Interviewer: The target is a DUF2783 domain-containing protein from Pseudomonadota: MTDLRRTRNLDDPDIAYEALIAAHDGLSAEESAAFNARLILTLVNHIGDIDVLRQAIAVAALRGDAP

The starting antibody Fv, its heavy (HC) and light (LC) chains each numbered sequentially, is: VH: QVQLVQSGAEVKKPGSSVKVSCKASGGSANILAISWVRQAPGQGLEWMGWILAPFDSSNYAQKFQGRVIITADESSNTAYMELNSLKSEDTAVYYCAKPPPPEGGNIFQQPRFALGIWGQGTMVTVSS VL: DIVLTQTPLSLPVSLGDQASISCRSSQSVVHSNGNTYLHWYLQKPGQSPKLLIYKVSNRASGVPDRFSGSGSGTDFTLKISRVEAEDLGVYFCSQYIGRFRYTFGAGTKLELK

Structure prediction before any mutation:
Amino acid sequence: MTDLRRTRNLDDPDIAYEALIAAHDGLSAEESAAFNARLILTLVNHIGDIDVLRQAIAVAALRGDAP
Amino acid sequence: QVQLVQSGAEVKKPGSSVKVSCKASGGSANILAISWVRQAPGQGLEWMGWILAPFDSSNYAQKFQGRVIITADESSNTAYMELNSLKSEDTAVYYCAKPPPPEGGNIFQQPRFALGIWGQGTMVTVSS
Amino acid sequence: DIVLTQTPLSLPVSLGDQASISCRSSQSVVHSNGNTYLHWYLQKPGQSPKLLIYKVSNRASGVPDRFSGSGSGTDFTLKISRVEAEDLGVYFCSQYIGRFRYTFGAGTKLELK
């Protein structure tokens, strides 16, 4: 079983974050949601591991008001 | 509505450390990006640094490099700011803050470093 | 670091006055992507700061239309068309140009004459 990497794995994460912000520039909310869906599926296919995907889903599903 | 709730006031001696917590709750409140800003009594605002939690990436203003550690625990939806080697000039209110909720969009459509949601502040007093 | 200079530091007004607050940067705050991340905040006594204007001219949610922002390059202005009692406090501009160069102006206190 391959574990999701939860520690820093990019040399410069801020470049990645700025690239994502720039990619959304000028998009409506609906266009941005569609963009993110396509991006997620593209990345999931590159990762190629359902166990990693399930772990990532669990991380993404956490709520802000958890005890 | 998204809220940021900080730990209580602290009184510290010079040379010691303080760790302030910032818990996000309500709405889509997962901590993704949290900034820390301080304000000395009667003074202006000073950005200290931020964390981008999914990348485990903390970045600090040059003034605080080597003294500040910003971390996050995504499972408890809590960010932390630790300031070491405290001096009397570190006496201030410390705020955590995050971008405003998306206007029908997502975090990538928010203006960079627009701090729309602020914690209540934590007074840290450093005195001998 | 980029220095944001606010003028005036103190702005005494009567209710109903128009008010204008300047924020000047020591160098251009236009990001390489063409956006200008110049924001304005209001801090009332005993409260946390509150976002008013983001990206030069966009009002944050719930901010009345008597607040407007303008400017470009190095010169930015916050205007209040008719000052109300709830508008009193300290106004800060802030900027982000990349690589974590994030700064605030020193503040402008809007207060009654």

Designer: Every structure and binding outcome here is predicted; nothing is measured.

Interviewer: The first trial changes HC leucine 52 to methionine, aspartate 56 to proline and asparagine 106 to aspartate. On the target, the originals respectively touch Tyr17, touch Thr7 and Arg8, and hydrogen-bond to Ser32. Would this variant outcompete the starting design?

Designer: No, it is predicted to lose. No reliable pose emerges, though proline may constrain CDR-H2 awkwardly.

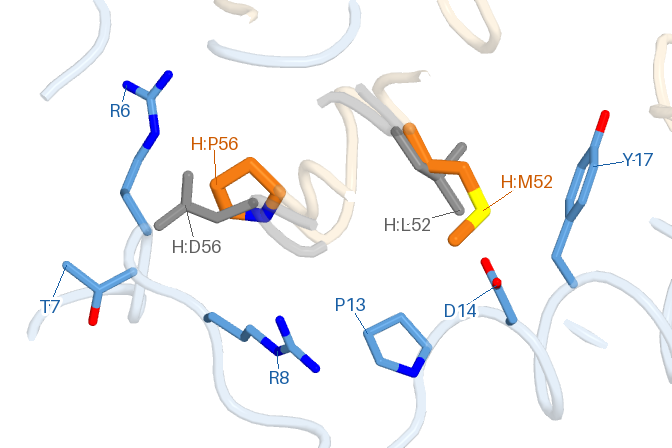
HC leucine 52 to methionine and aspartate 56 to proline near target Thr7, Arg8 and Tyr17, with old side chains gray, new ones orange and target residues blue. Only one of the repeated predictions is pictured each time, with dashes for its possible hydrogen bonds; the description keeps to bonds found in a majority of the models.

Interviewer: Next come HC serine 57 to glutamate, glycine 105 to valine and glutamine 109 to tyrosine. Ser57 rests on target Pro13, Gly105 grazes target Ala29, and Gln109 hydrogen-bonds to target Ser32 and the Leu27 and Ser28 backbone. Is binding worse or better?

Designer: Worse, as modelled, with placement uncertain. Tyrosine probably cannot reproduce the hydrogen bonds of glutamine's amide.

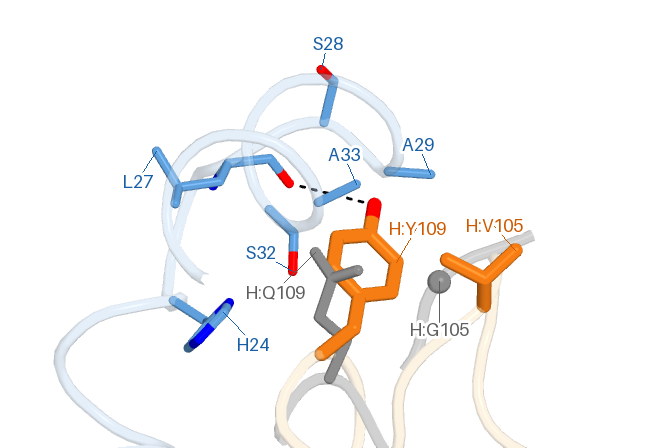
HC glutamine 109 to tyrosine and glycine 105 to valine near target Leu27, Ser28, Ala29 and Ser32.

Interviewer: Take HC phenylalanine 55 to leucine, HC phenylalanine 108 to asparagine and LC arginine 99 to glycine. On the target, Phe55 covers Leu10, Pro13 and Ala16, Phe108 covers Tyr17, Leu20 and His24, and Arg99 pairs with Asp12. Does this strengthen, weaken or preserve binding?

Designer: Weakens it, by this estimate. The pose is unresolved, but losing two rings plausibly costs nonpolar burial.

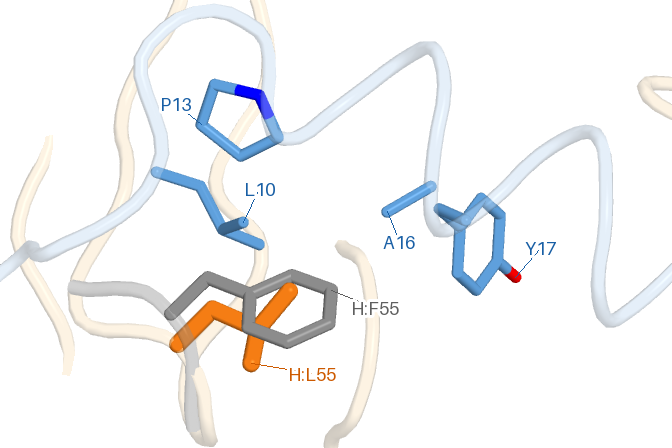
HC phenylalanine 55 to leucine near target Leu10, Pro13 and Ala16.

Interviewer: Now HC arginine 112 to tyrosine, LC tyrosine 96 to asparagine and LC arginine 99 to serine. Arg112 lies against target Tyr17 and forms salt bridges with target Asp14 and Glu18. Tyr96 hydrogen-bonds to that glutamate, and Arg99 pairs with target Asp12. Up, down or flat?

Designer: Predicted binding goes down, without a dependable structure. Removing three partners of this acidic patch at once may be too much.

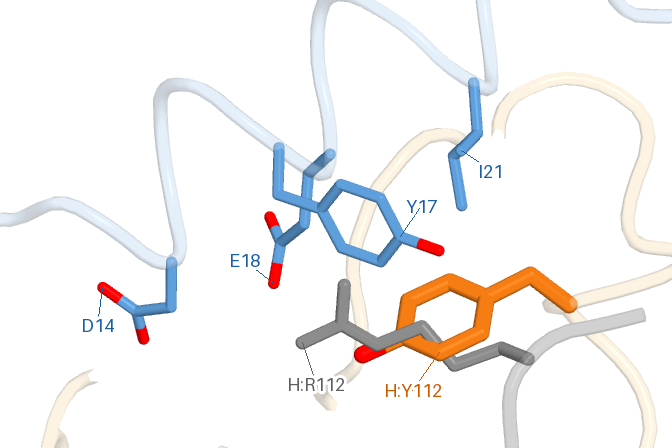
HC arginine 112 to tyrosine near target Asp14, Tyr17 and Glu18.

Interviewer: What follows from HC phenylalanine 55 to aspartate, HC isoleucine 107 to proline and LC arginine 99 to histidine? The originals meet the target's Leu10 patch, Tyr17 (faintly) and Asp12, respectively.

Designer: Binding is expected to weaken. The docking is unclear, but a charge should suit that nonpolar patch poorly.

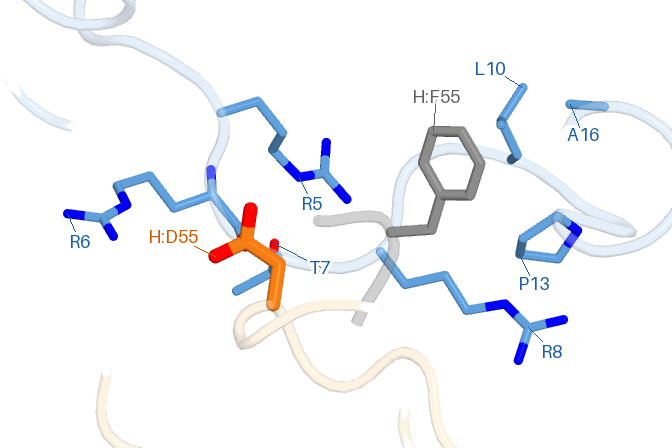
HC phenylalanine 55 to aspartate, laid onto the earlier pose near target Leu10, Pro13 and Ala16.

Interviewer: Consider HC phenylalanine 55 to serine, HC arginine 112 to threonine and LC tyrosine 96 to asparagine. The first sits on the target's Leu10 patch, and the others engage target Glu18. Would this beat the best design so far?

Designer: No, it is predicted to lose heavily, with no trustworthy pose. Shorter side chains may leave both areas uncovered.

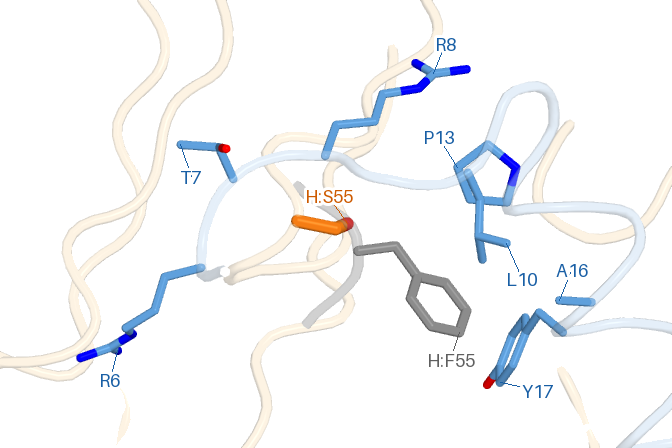
HC phenylalanine 55 to serine, laid onto the earlier pose near target Leu10, Pro13 and Ala16.

Interviewer: How about HC alanine 29 to serine, aspartate 56 to glycine and phenylalanine 108 to leucine? On the target, Ala29 brushes Gly64, Asp56 meets Thr7 and Arg8, and Phe108 covers Tyr17, Leu20 and His24. Worse or better?

Designer: Worse, in the prediction. The new contacts are unknown, though leucine may cover less helix surface than a ring.

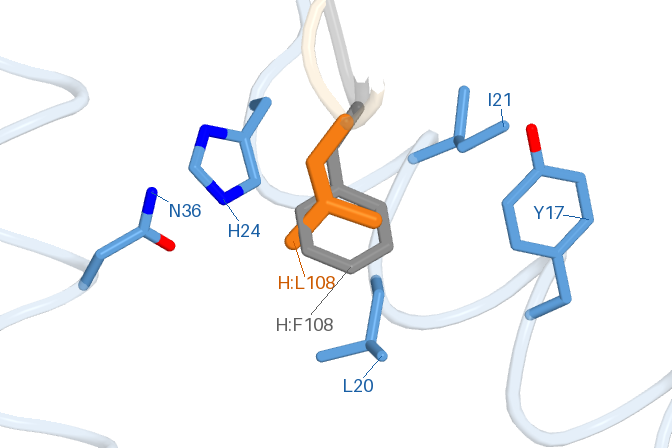
HC phenylalanine 108 to leucine near target Tyr17, Leu20 and His24.

Interviewer: What is your estimate for HC alanine 29 to proline, serine 57 to arginine and glycine 105 to asparagine? The originals skim target Gly64, rest on target Pro13 and graze target Ala29, respectively.

Designer: Binding weakens, by this estimate. Small residues may fit these spots better, but no credible pose shows why.

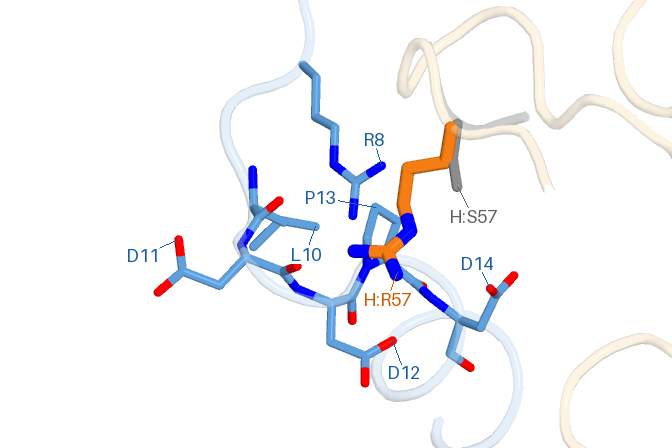
HC serine 57 to arginine, laid onto the earlier pose near target Asp12, Pro13 and Asp14.

Interviewer: Then HC serine 57 to methionine, asparagine 106 to valine and phenylalanine 108 to isoleucine. On the target, the originals contact Pro13, Ser32 and the helix around Leu20. Up, down or flat?

Designer: Down, as computed, and the arrangement is uncertain. Valine's side chain cannot hydrogen-bond to target Ser32, which may contribute.

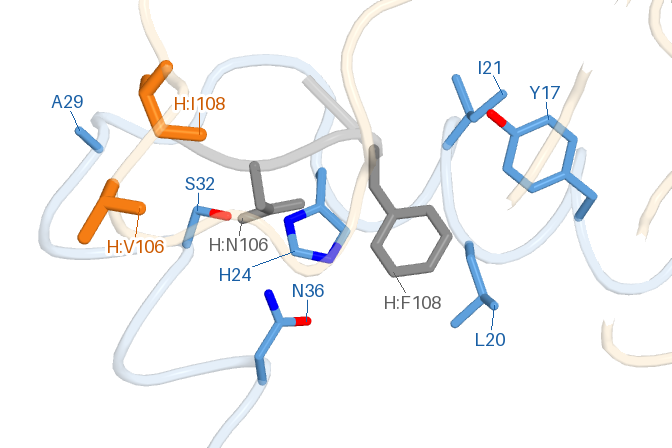
HC phenylalanine 108 to isoleucine and asparagine 106 to valine, laid onto the earlier pose near target Leu20, His24 and Ser32.

Interviewer: Take HC asparagine 106 to aspartate, proline 111 to asparagine and arginine 112 to histidine. Asn106 hydrogen-bonds to target Ser32, Pro111 has no lasting contact, and Arg112 engages target Asp14, Tyr17 and Glu18. What is the consequence?

Designer: Predicted binding becomes stronger, and all three edits carry forward. HC Asp106 hydrogen-bonds to target Ser32 and Asn36, while HC Asn111 hydrogen-bonds to target Tyr17 and leans on Ile21. HC Ala33 and Phe113 also reach that tyrosine, and HC Asp56 bonds to the target's Arg8 backbone.

Enclosing Tyr17 may outweigh the costs: HC His112 drops the salt bridges and only skims target Ile21 and Asp25, and HC Gln109 loses some hydrogen bonding. Asp106 also appeared in the first trial, so it alone guarantees nothing.

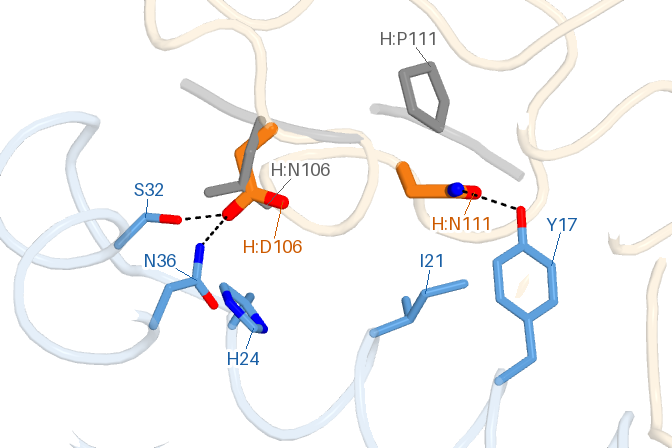
HC asparagine 106 to aspartate and proline 111 to asparagine near target Tyr17, Ile21, Ser32 and Asn36.

Interviewer: On that design come HC aspartate 106 to serine, HC isoleucine 107 to phenylalanine and LC arginine 99 to lysine. Asp106 bonds to target Ser32 and Asn36, Ile107 grazes target Tyr17, and Arg99 now pairs with target Asp12 and Asp14. Would this outcompete the best design so far?

Designer: Yes, it is predicted to, and these edits are kept too. HC Ser106 retains only the bond to target Ser32. HC Phe107 settles against target Tyr17, which HC Phe108 leaves. LC Lys99 gives up the salt bridges, just brushing target Asp14 and Glu18. Elsewhere, HC Glu74 pairs with target Arg6, and HC Gln109 regains the target's Ser28 backbone. Aromatic packing plausibly helps, though no edit is isolated.

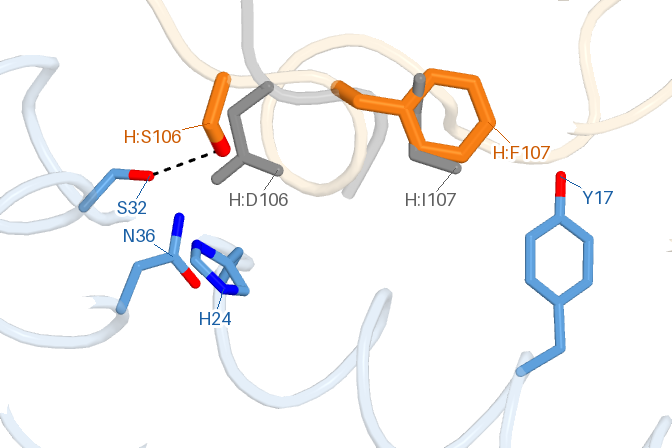
HC aspartate 106 to serine and isoleucine 107 to phenylalanine near target Tyr17, Ser32 and Asn36.

Interviewer: From there, HC aspartate 56 to asparagine, proline 99 to isoleucine and phenylalanine 108 to leucine. On the target, Asp56 holds Thr7 and Arg8, Pro99 skims Tyr17, and Phe108 now covers Leu20, Ile21 and His24. Worse or better?

Designer: Much worse, as modelled, with no settled pose. Losing the ring or the proline's rigidity could disturb CDR-H3.

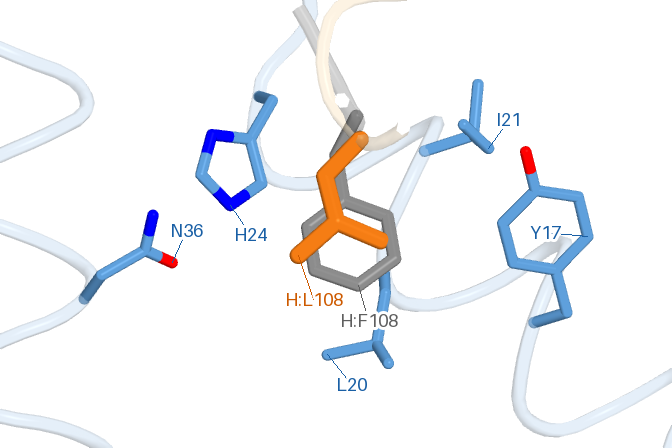
HC phenylalanine 108 to leucine near target Leu20, Ile21 and His24.

Interviewer: Could you estimate the effect of HC asparagine 30 to leucine, serine 106 to tyrosine and phenylalanine 108 to histidine? On the target, the originals brush Leu62, bond to Ser32 and cover the Leu20 patch.

Designer: Binding weakens greatly, by this estimate. HC Leu30 still only brushes target Leu62, but CDR-H3 shifts. HC Tyr106 bonds to target Tyr17, HC Phe107 takes over the Leu20 patch, and HC His108 bonds to the target's Leu27 and Ala29 backbone. HC Gln109 loses its hold there, so the new bonds probably come at the price of a better arrangement.

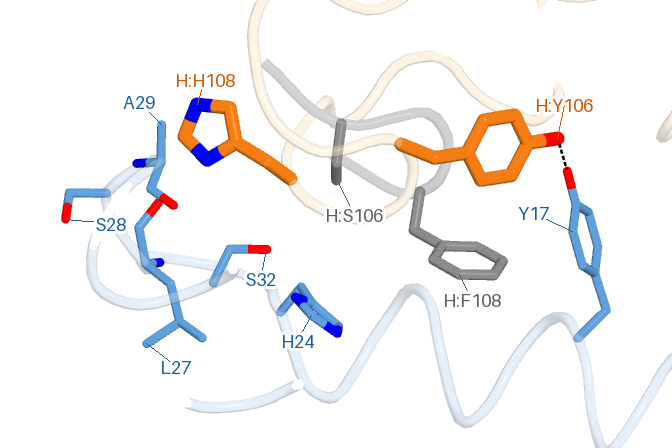
HC phenylalanine 108 to histidine and serine 106 to tyrosine near target Tyr17, Leu27, Ala29 and Ser32, with the old binder laid onto the new pose.

Interviewer: Next, HC leucine 52 to isoleucine, HC phenylalanine 113 to leucine and LC tyrosine 37 to histidine. On the target, Leu52 touches Pro13 and Tyr17, Phe113 spans Tyr17, Glu18 and Ile21, and Tyr37 grazes Ala22. Up, down or flat?

Designer: Sharply down, in the prediction. HC Ile52 keeps its contacts, but LC His37 loses touch and HC Leu113 only skims target Tyr17. HC Phe108 returns to that tyrosine, while HC Asn111 loses its bond to it. The missing ring at 113 is a likely contributor.

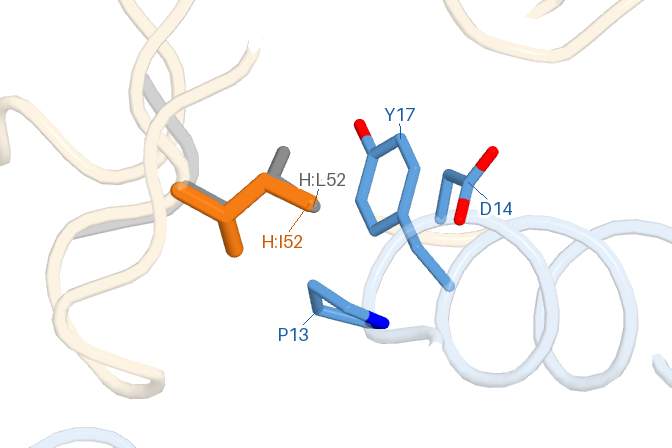
HC leucine 52 to isoleucine near target Pro13, Asp14 and Tyr17.

Interviewer: What consequence do HC leucine 52 to lysine, proline 99 to arginine and phenylalanine 113 to methionine have? All three originals border target Tyr17, the proline only faintly.

Designer: Predicted binding becomes far weaker. HC Lys52 adds a salt bridge to target Asp14, HC Arg99 reaches target Ile21, and HC Met113 touches target Tyr17 and Ile21. However, HC Asn111 loses its bond to that tyrosine, and LC Lys55 its salt bridge to target Asp25. Burying charges near this ring may cost more than the new pairing repays.

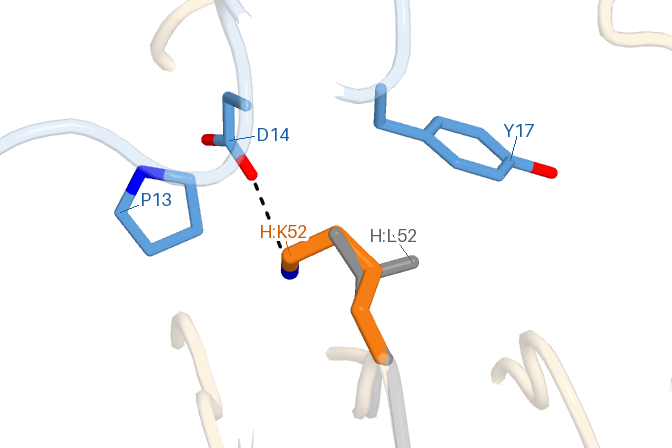
HC leucine 52 to lysine near target Pro13, Asp14 and Tyr17.

Interviewer: Consider HC proline 99 to aspartate, LC tyrosine 96 to histidine and LC glycine 98 to glutamate. Pro99 skims target Tyr17, Tyr96 hydrogen-bonds to target Glu18, and Gly98 grazes that glutamate. Would this beat the best design so far?

Designer: No, it is expected to lose by a wide margin. None of the new residues keeps steady contact. LC Phe100 reaches target Tyr17 and Glu18, but HC Asn111 and Glu74 lose their partners. Added acids may repel the target's acidic face.

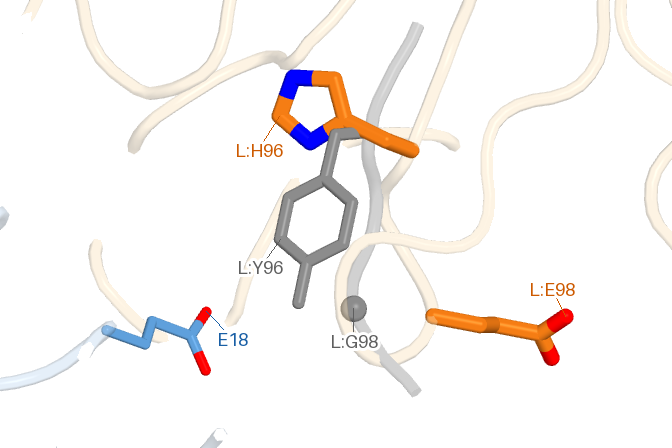
LC tyrosine 96 to histidine and glycine 98 to glutamate near target Glu18.

Interviewer: Now HC leucine 52 to phenylalanine, phenylalanine 107 to valine and phenylalanine 108 to isoleucine. The first two originals flank target Tyr17, and the third covers the target's Leu20 patch. Worse or better?

Designer: Far worse, as computed, and no convincing complex forms. Branched aliphatic side chains may replace the two flat rings poorly.

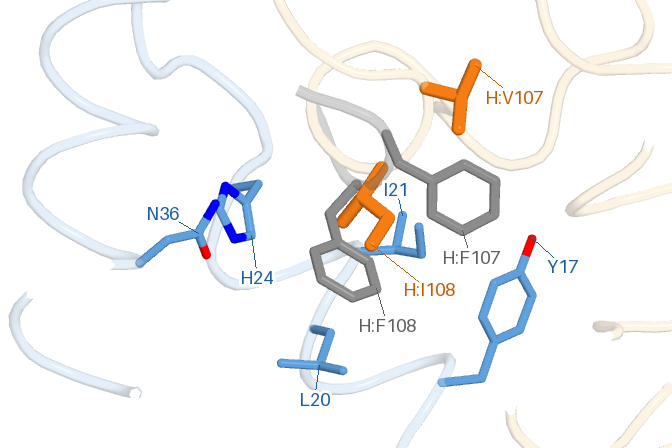
HC phenylalanine 108 to isoleucine and phenylalanine 107 to valine near target Tyr17, Leu20 and His24.

Interviewer: And your estimate for HC asparagine 30 to phenylalanine, leucine 52 to valine and asparagine 111 to leucine? On the target, Asn30 brushes Leu62, Leu52 touches Pro13 and Tyr17, and Asn111 bonds to Tyr17 and leans on Ile21.

Designer: Predicted binding weakens greatly. The pose is doubtful, but leucine cannot supply asparagine's hydrogen bond, and valine may fall short of its partners.

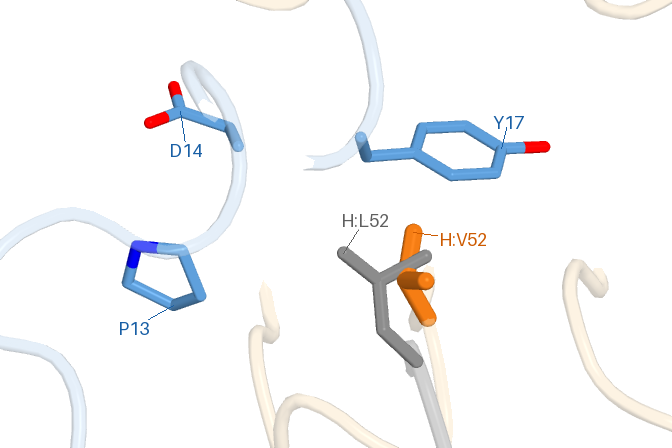
HC leucine 52 to valine near target Pro13, Asp14 and Tyr17.

Interviewer: Which design is best overall?

Designer: The one from the eleventh trial, with HC Ser106, Phe107, Asn111 and His112 and LC Lys99. It is predicted to bind far better than the start, with moderate confidence in its interface. Its sequence is: VH: QVQLVQSGAEVKKPGSSVKVSCKASGGSANILAISWVRQAPGQGLEWMGWILAPFDSSNYAQKFQGRVIITADESSNTAYMELNSLKSEDTAVYYCAKPPPPEGGSFFQQNHFALGIWGQGTMVTVSS VL: DIVLTQTPLSLPVSLGDQASISCRSSQSVVHSNGNTYLHWYLQKPGQSPKLLIYKVSNRASGVPDRFSGSGSGTDFTLKISRVEAEDLGVYFCSQYIGKFRYTFGAGTKLELK

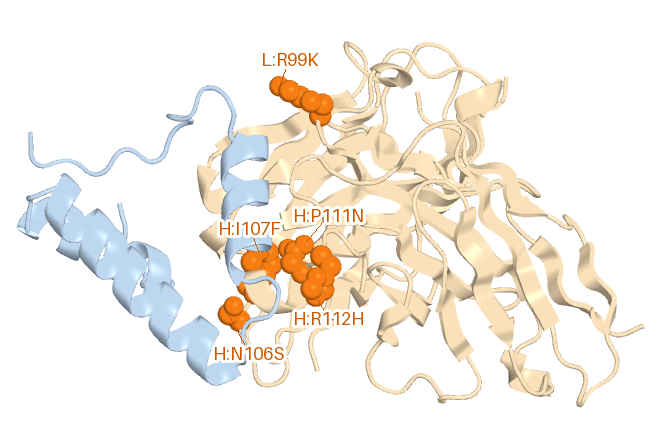
The final complex, with the target pale blue, the binder pale orange and side chains that differ from the start as orange spheres.

Interviewer: What does this target want from a binder?

Designer: The predictions favor surrounding target Tyr17 with nonpolar side chains, here HC Trp50, Leu52, Phe107 and Phe113, plus a hydrogen bond from HC Asn111. They also favor rings at HC 55, over target Leu10, Pro13 and Ala16, and at HC 108, over target Leu20, Ile21 and His24.

Polar partners line the edges. HC Ser106 bonds to target Ser32, HC Gln109 to the target's Leu27 and Ser28 backbone, HC Asp56 to its Arg8 backbone, and LC His31 and Tyr96 to its Glu18. HC Glu74 and LC Lys55 pair with target Arg6 and Asp25, whereas the original arginine salt bridges appear dispensable.

Since edits always came in groups, single positions remain uncertain. Still, the predictions argue against removing those rings, enlarging HC Ser57, replacing HC Pro99, or adding acids near target Glu18.